Student: The target is a universal stress protein from Halobacteria.

Target sequence: MVILAAIDRDPGCKGVVETADDLATSMDMELVILHVVPEEGDEEGAREEVTEIVRSAIGDLEGVDLRIMPEQTRRDLPTGRTANHILQVAEDIDPDYIVIGSRKRTGLGKILLGSVSKLILSNAEVPVVTVEQKRRAEA

Starting nanobody, numbered sequentially along the chain: DVQLQESGGGLVQAGGSLRLSCAASGSITRFRYRGWWRQAPGKEREFVARIFGLSRTKLADSVKGRFTISIDSAENTLALQMNRLKPEDTAVYYCFALYREQYWGQGTQVTVSS

Backbone model:
């Protein structure tokens, strides 16, 4: 049984990782943490930043399957490439739950979902857990 | 705040057995992992065994086949069964748990005489 957590490089994802790990631990499940690096993104920089987010959230990386994967080129998808890659990984590993982040209001009481999160919620075939991300610590 | 309390240490002859227990003030099933470390006089603290979640275990090579780690969720305790003890197993044994931060017990002395 597997939990798949999809995160970005934002330090606000610490809470997403914490929640995914709490669920995995409580339910005795494997934890896979996935970050998809955009086609023109810095894979090594992403790996360093995401690794530090995960370590800061759960203390160490032991017992976690951390995957940093370059986005596959999809010429037939002008948008949603990251979300579709995450959904393809989900199809491959067959998780029981998907955990993603969301951002909450700037004082207006609204929940703000990014385009990746919206696509995952619309297309996932398993339960999706959304976790509020804090505002970025670094500009 | 999590507090950990070890028990079951003592003096035993080589080849004997001891069972260590660790009681926790919080729910032991919520920890990412918990386990046992030991420290012999004049040496660095070293890993002995840990259990992730409810059932996934890892043991140090030096104790594999002799030690078993387990959780009793109903009693909210962590146990270390130590069999075929050797003088080299003489140390203070510490209960350890990880939940965002590290938590340590006070330690219990295990002495194995030849």
């Amino acid at each position: 049984m597997v939990i798949l957590a999809a995160i970005d490089r934002d330090p606000g994802c610490k809470g997403v990782v914490e929640t995914a790990d709490d669920l995995a631990t409580s339910m005795d499940m494997e934890l896979v943490i996935l970050h998809v690096v955009p086609e023109e993104g810095d894979e090594e920089g992403a790996r360093e930043e995401v690794t530090e987010i995960v370590r800061s959230a759960i203390g160490d990386l032991e017992g976690v399957d951390l995957r940093i994967m370059p986005e596959q080129t999809r010429r037939d998808l002008p948008t949603g490439r990251t979300a579709n890659h995450i959904l393809q990984v989900a199809e491959d590993i067959d998780p029981d739950y998907i955990v993603i982040g969301s951002r909450k209001r700037t004082g207006l009481g609204k929940i703000l979902l990014g385009s990746v999160s919206k696509l995952i919620l619309s297309n996932a075939e398993v339960p999706v857990v959304t976790v509020e991300q804090k505002r970025r610590a670094e500009a | 705040d999590v507090q950990l309390q070890e028990s079951g240490g003592g003096l035993v002859q080589a080849g004997g057995s001891l069972r260590l227990s660790c009681a926790a003030s919080g729910s032991i099933t919520r920890f990412r992992y918990r386990g046992w470390w030991r420290q012999a006089p004049g040496k660095e603290r070293e890993f002995v065994a840990r259990i992730f979640g409810l059932s996934r275990t890892k043991l140090a090579d030096s104790v594999k086949g002799r030690f078993t780690i387990s959780i009793d969720s109903a009693e909210n305790t962590l146990a270390l069964q130590m069999n075929r003890l050797k003088p080299e197993d003489t140390a203070v044994y510490y209960c350890f748990a990880l939940y965002r931060e590290q938590y340590w017990g006070q330690g219990t002395q295990v002495t194995v005489s030849s």

Tutor: The structures and binding effects we discuss may be plausible, but all are computed and none is measured.

Student: Does T29->N, in the binder's CDR1, make it stickier to the target?

Tutor: No, it is predicted to be less sticky. Neither the starting design nor this variant docks convincingly, so contacts cannot explain the difference. We keep the starting design.

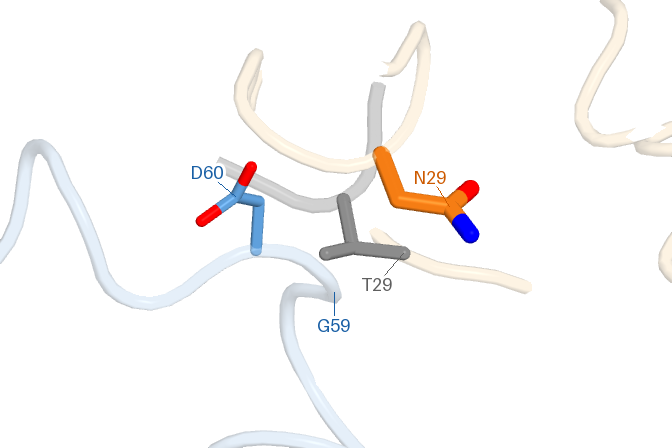
T29->N near target G59 and D60, with the old binder laid onto the new pose; old side chains are gray, new ones orange and target residues blue. Only one of the repeated predictions is pictured each time, with dashes for its possible hydrogen bonds; the description keeps to bonds found in a majority of the models.

Student: Would ordering T29->L with G53->N give me a better binder?

Tutor: No, a worse one is predicted. This adds a hydrophobic side chain to CDR1 and a polar one to CDR2, but the binder still finds no reliable placement, and neither mutation can be singled out.

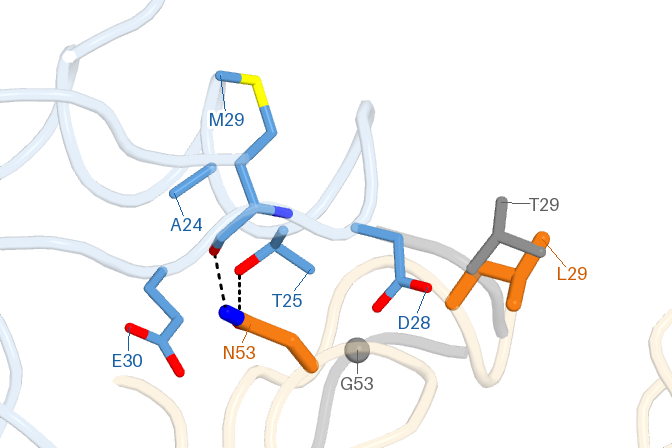
G53->N and T29->L, with target T25, D28 and M29.

Student: Say whether Y33->M with G53->S hurts or helps binding.

Tutor: The pair is predicted to hurt. CDR1 loses an aromatic ring and CDR2 a flexible glycine. The docking remains too uncertain to give a reason.

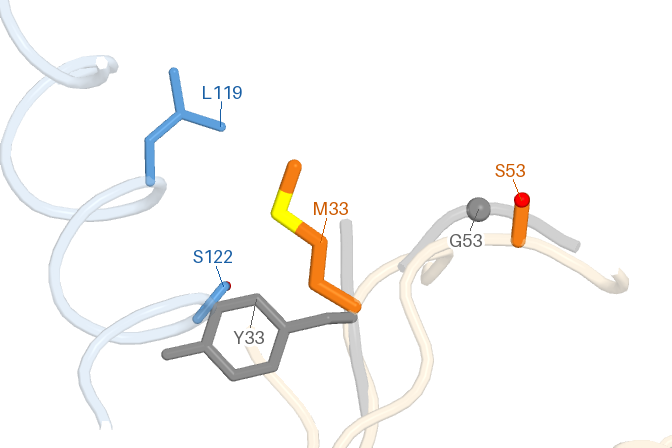
Y33->M and G53->S, with target L119 and S122 and the old binder laid onto the new pose.

Student: Rate G53->V with S55->I as a modification.

Tutor: Harmful, most likely, going by the prediction. Two branched, hydrophobic side chains in CDR2 bring no dependable pose, so the starting design is still the current lead.

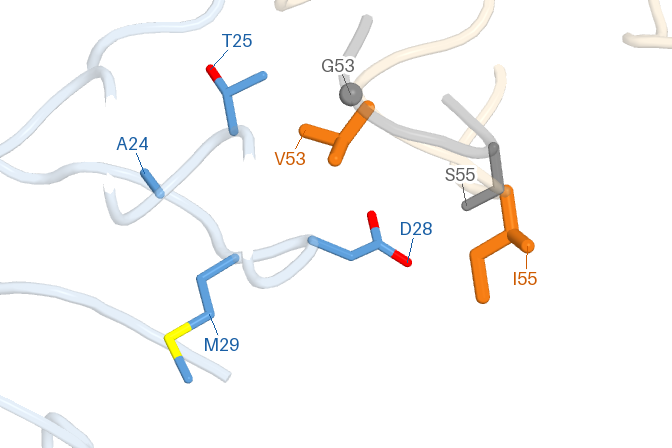
G53->V and S55->I, with target A24, T25, D28 and M29.

Student: Could you tell me whether L98->Y tends to improve or spoil binding?

Tutor: It improves predicted binding, and a credible pose appears. In CDR3, the new tyrosine hydrogen-bonds to the backbone of target I58 and D60 and rests against G59 and D60, where a helix runs into a loop. Tyrosine offers a flat ring and a hydroxyl, both absent from leucine, which may suit this exposed backbone. This becomes the current lead.

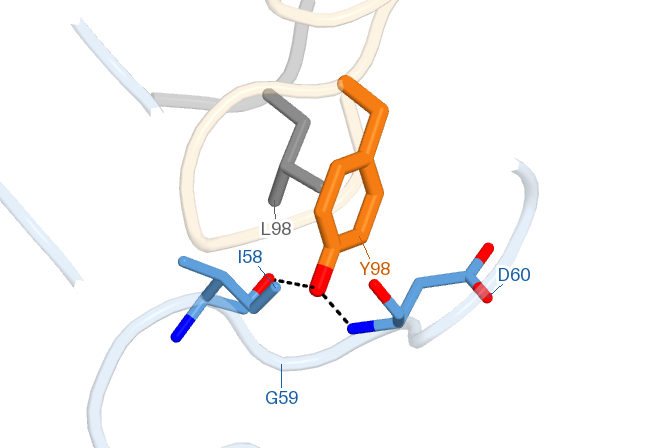
L98->Y, with target I58, G59 and D60.

Student: Does R32->L make the current lead stickier?

Tutor: No, far less sticky in the model. The binder's R32, in CDR1, lies against target D21, forms a salt bridge with it and hydrogen-bonds to the backbone of D60 and E62. Leucine can make none of those polar links between helix and loop, which probably explains why the pose becomes unreliable.

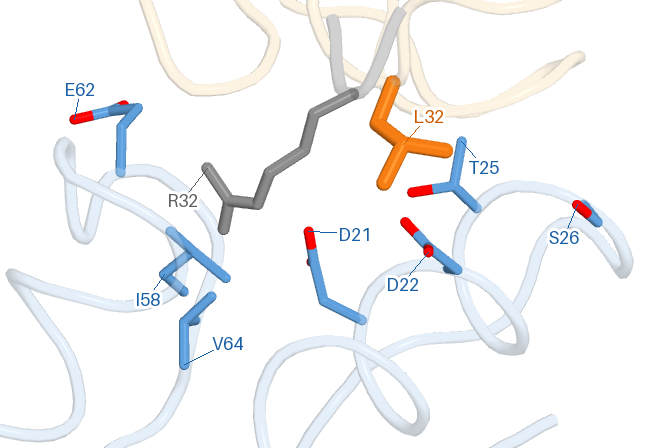
R32->L laid onto the earlier design's pose, with target D21, I58, E62 and V64.

Student: Would ordering G53->K give me a better binder than I have now?

Tutor: No, a much worse one is expected. The binder's G53 only grazes target T25 and D28, and with lysine there the docking is no longer trustworthy. A positive charge near D28 looks attractive, but this spot may need glycine's small size or backbone freedom.

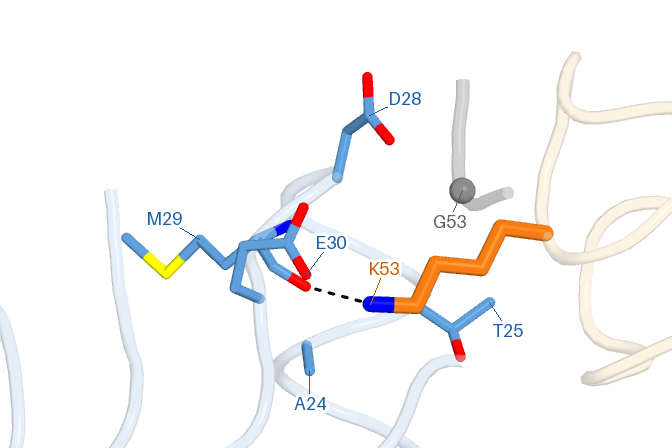
G53->K, with target T25, D28 and E30.

Student: Does F52->A with Y98->E hurt or help?

Tutor: It hurts badly in the prediction, leaving no clear pose. The binder loses the F52 ring in CDR2, which covers target E62 and G63, and the Y98 ring over G59 and D60. Glutamate also brings negative charge toward an acidic loop. Either mutation, or both, could be responsible.

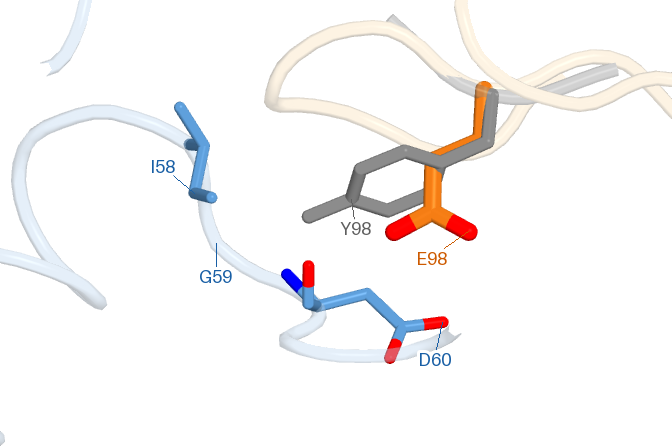
Y98->E laid onto the earlier design's pose, with target I58, G59 and D60.

Student: How would you rate R34->T with L54->R?

Tutor: Most likely very beneficial, as modelled. Binder position 34, in CDR1, has no consistent target contact before or after. In CDR2, R54 keeps the backbone hydrogen bond that L54 makes to target D28 but loses the packing against it.

The new contacts belong to the binder's R32, which gains a salt bridge with target D60, a hydrogen bond to the I58 backbone and packing against V64. The pair may help the loops settle, or R54 may suit the acidic surroundings, though it shows no salt bridge. Neither gets sole credit, and both join the current lead.

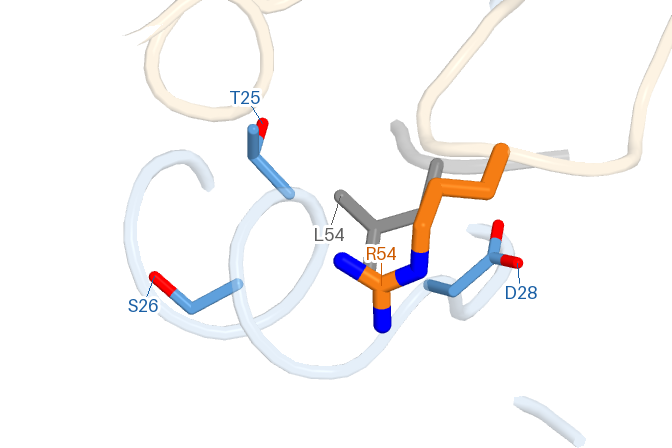
L54->R, with target T25, S26 and D28.

Student: I'd like to know whether Y33->N tends to improve or spoil binding.

Tutor: It spoils predicted binding severely. The binder's Y33 hydrogen-bonds to target D60 and lies across D60 and E62. With asparagine, no firm pose remains. It can still form hydrogen bonds, so the ring's reach and surface are probably what is missed.

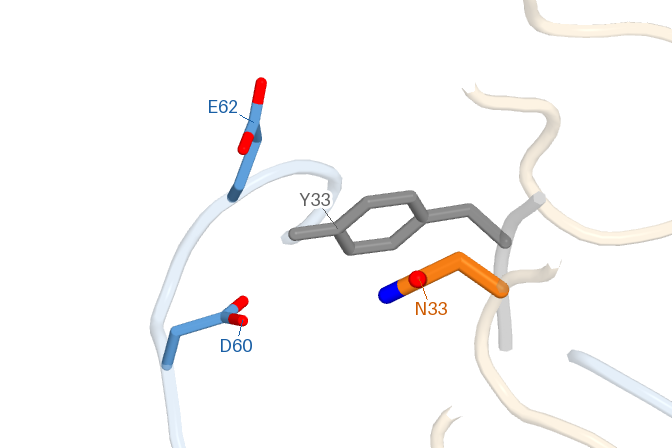
Y33->N, with target D60 and E62.

Student: Does R32->T make the binder stickier?

Tutor: No, it is computed to be far less sticky, with no settled placement. In the current lead, R32 pairs with target D21 and D60, bonds to the backbone of I58, D60 and E62, and touches V64. Polar threonine fares badly just as hydrophobic leucine does, suggesting that the site needs arginine's length, charge and multiple hydrogen-bond donors.

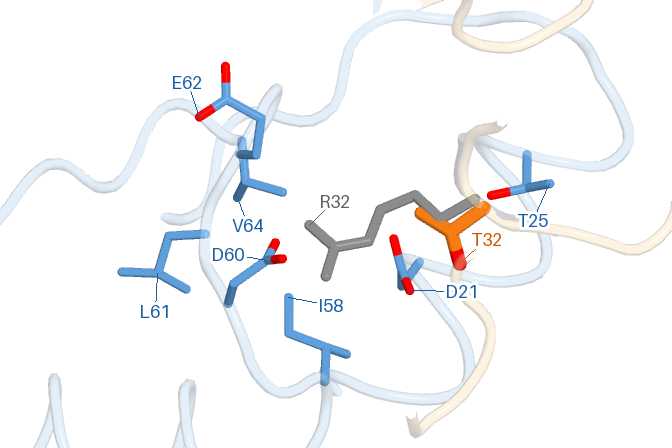
R32->T laid onto the earlier design's pose, with target D21, I58, D60, E62 and V64.

Student: Would ordering F52->M give me a better binder?

Tutor: No, an equivalent one is predicted. Methionine keeps the contact with target G63 but gives up E62. The binder's R50 also stops packing against E62, and R32 loses its I58 hydrogen bond and V64 contact. Those losses barely affect the outcome, so a sizeable nonpolar side chain may be enough at 52. The current lead keeps phenylalanine.

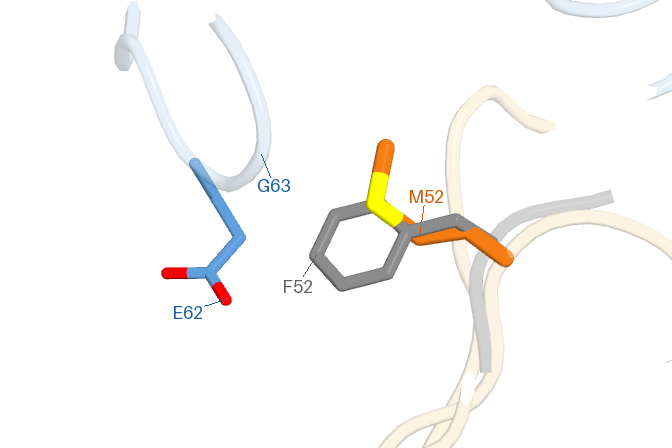
F52->M, with target E62 and G63.

Student: Say whether Y98->N with R100->S hurts or helps.

Tutor: It is expected to hurt greatly, and the docking becomes uncertain. Besides removing the Y98 ring, this step removes CDR3's R100, which forms salt bridges with target D21 and D22, bonds to the A57 backbone and lies against E18 and I58. Serine is presumably too short and lacks the charge to hold those helices, but the two losses cannot be separated.

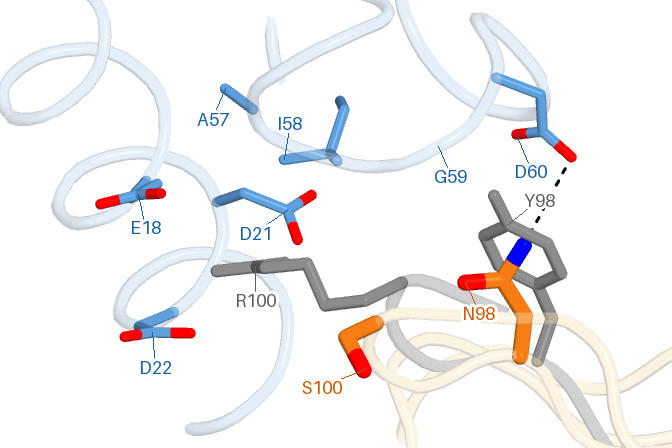
R100->S and Y98->N, with target E18, D21, D22, I58 and D60.

Student: Rate R50->K with Y98->D.

Tutor: Most likely very harmful, the model says. In CDR2, K50 preserves arginine's packing and salt bridge with target E62. D98 loses tyrosine's contacts and puts a negative charge beside target D60, while the binder's R32 loses its bonds to the I58 and D60 backbone and its V64 contact. Repulsion and lost packing at 98 are plausible causes, although neither mutation is tested alone.

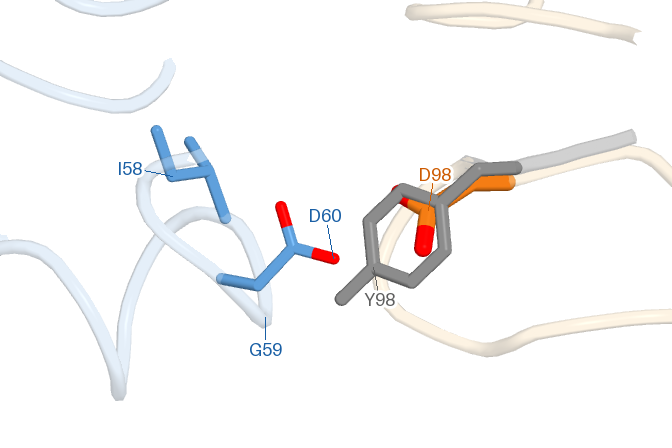
Y98->D, with target I58, G59 and D60.

Student: Does R56->H tend to improve or spoil binding?

Tutor: It spoils it considerably in the prediction. The binder's R56, in CDR2, forms a salt bridge with target D28 and a hydrogen bond to the M29 backbone. Histidine is shorter and mostly uncharged, so it probably cannot replace those links, and the variant has no convincing pose.

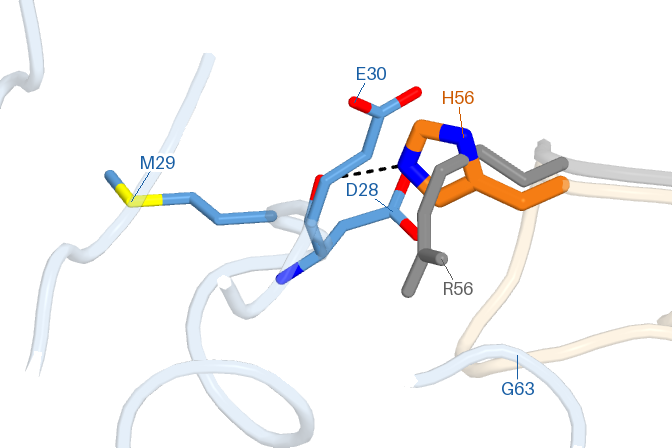
R56->H, with target D28, M29 and E30.

Student: Does K58->D make the binder stickier?

Tutor: Yes, it is predicted to be stickier. The binder's K58, in CDR2, has a salt bridge with target E62, and aspartate replaces that with two like charges close together. The contacts do not explain the gain, since they would suggest a penalty. D58 is carried into the current lead.

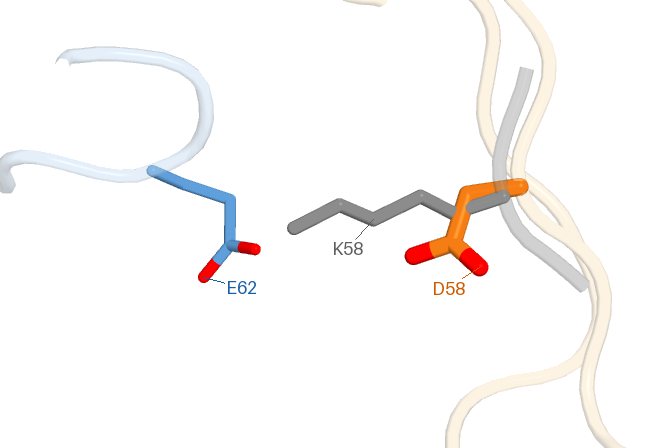
K58->D, with target E62.

Student: Would ordering T29->S give me a better binder?

Tutor: No, an equivalent one, by the prediction. Either side chain only brushes target T25, so threonine's extra methyl group seems to matter little. The binder's R56 regains a hydrogen bond to the target's M29 backbone without a clear benefit. We keep threonine.

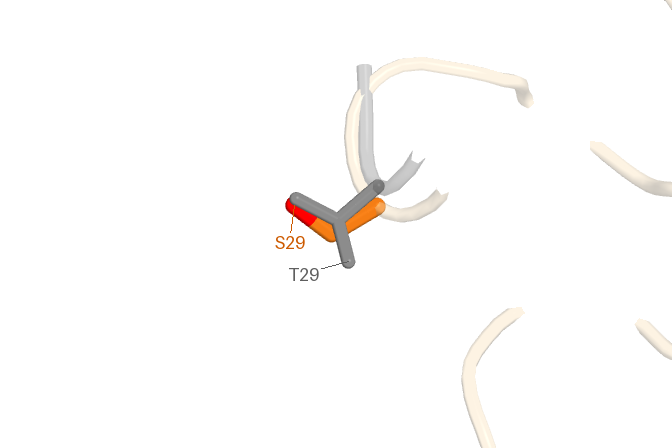
T29->S, with no target residue close enough to be drawn.

Student: Say whether G53->Q hurts or helps.

Tutor: It hurts predicted binding a great deal. Glutamine presses against target D28, which glycine only skims, but the binder's R56 loses its packing against E30, and Y99 its packing against D22. As with lysine, a side chain here may disturb the loop's shape or the binder's fit. Glycine stays.

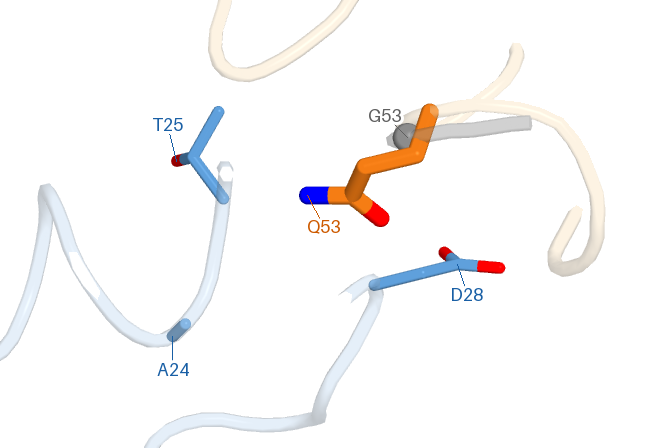
G53->Q, with target A24, T25 and D28.

Student: Which design comes out best overall?

Tutor: The one carrying L98->Y, R34->T, L54->R and K58->D. It is predicted to bind far better than the start, with moderate confidence in the interface.

Its sequence is: DVQLQESGGGLVQAGGSLRLSCAASGSITRFRYTGWWRQAPGKEREFVARIFGRSRTDLADSVKGRFTISIDSAENTLALQMNRLKPEDTAVYYCFAYYREQYWGQGTQVTVSS

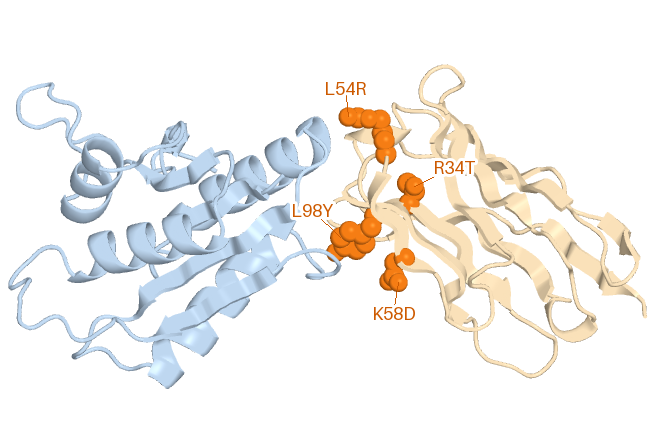
The whole final complex, with the target pale blue, the binder pale orange and side chains that differ from the start as orange spheres.

Student: What does this target want from a binder?

Tutor: The predictions favor long, positive side chains and tyrosines against an acidic patch with exposed backbone. Binder R32 links target D21 to the loop around D60, and R100 pairs with D21 and D22. Y98 covers and bonds to the I58 to D60 stretch, Y33 engages D60 and E62, and Y99 meets D22.

In CDR2, R50 pairs with target E62, S55 bonds to D28, and R56 ends up against E30, with arginine favored there over histidine. Position 52 accepts phenylalanine or methionine over G63. The predictions also favor T34 and R54 together, and D58 despite its nearness to target E62, so charge matching alone is an incomplete guide.

They disfavor shortening R32 or R56, shrinking Y33 and replacing G53. Every step that removes Y98 also fares much worse in the model, though always alongside another mutation, so the safer choice is to keep that tyrosine and avoid an acid in its place.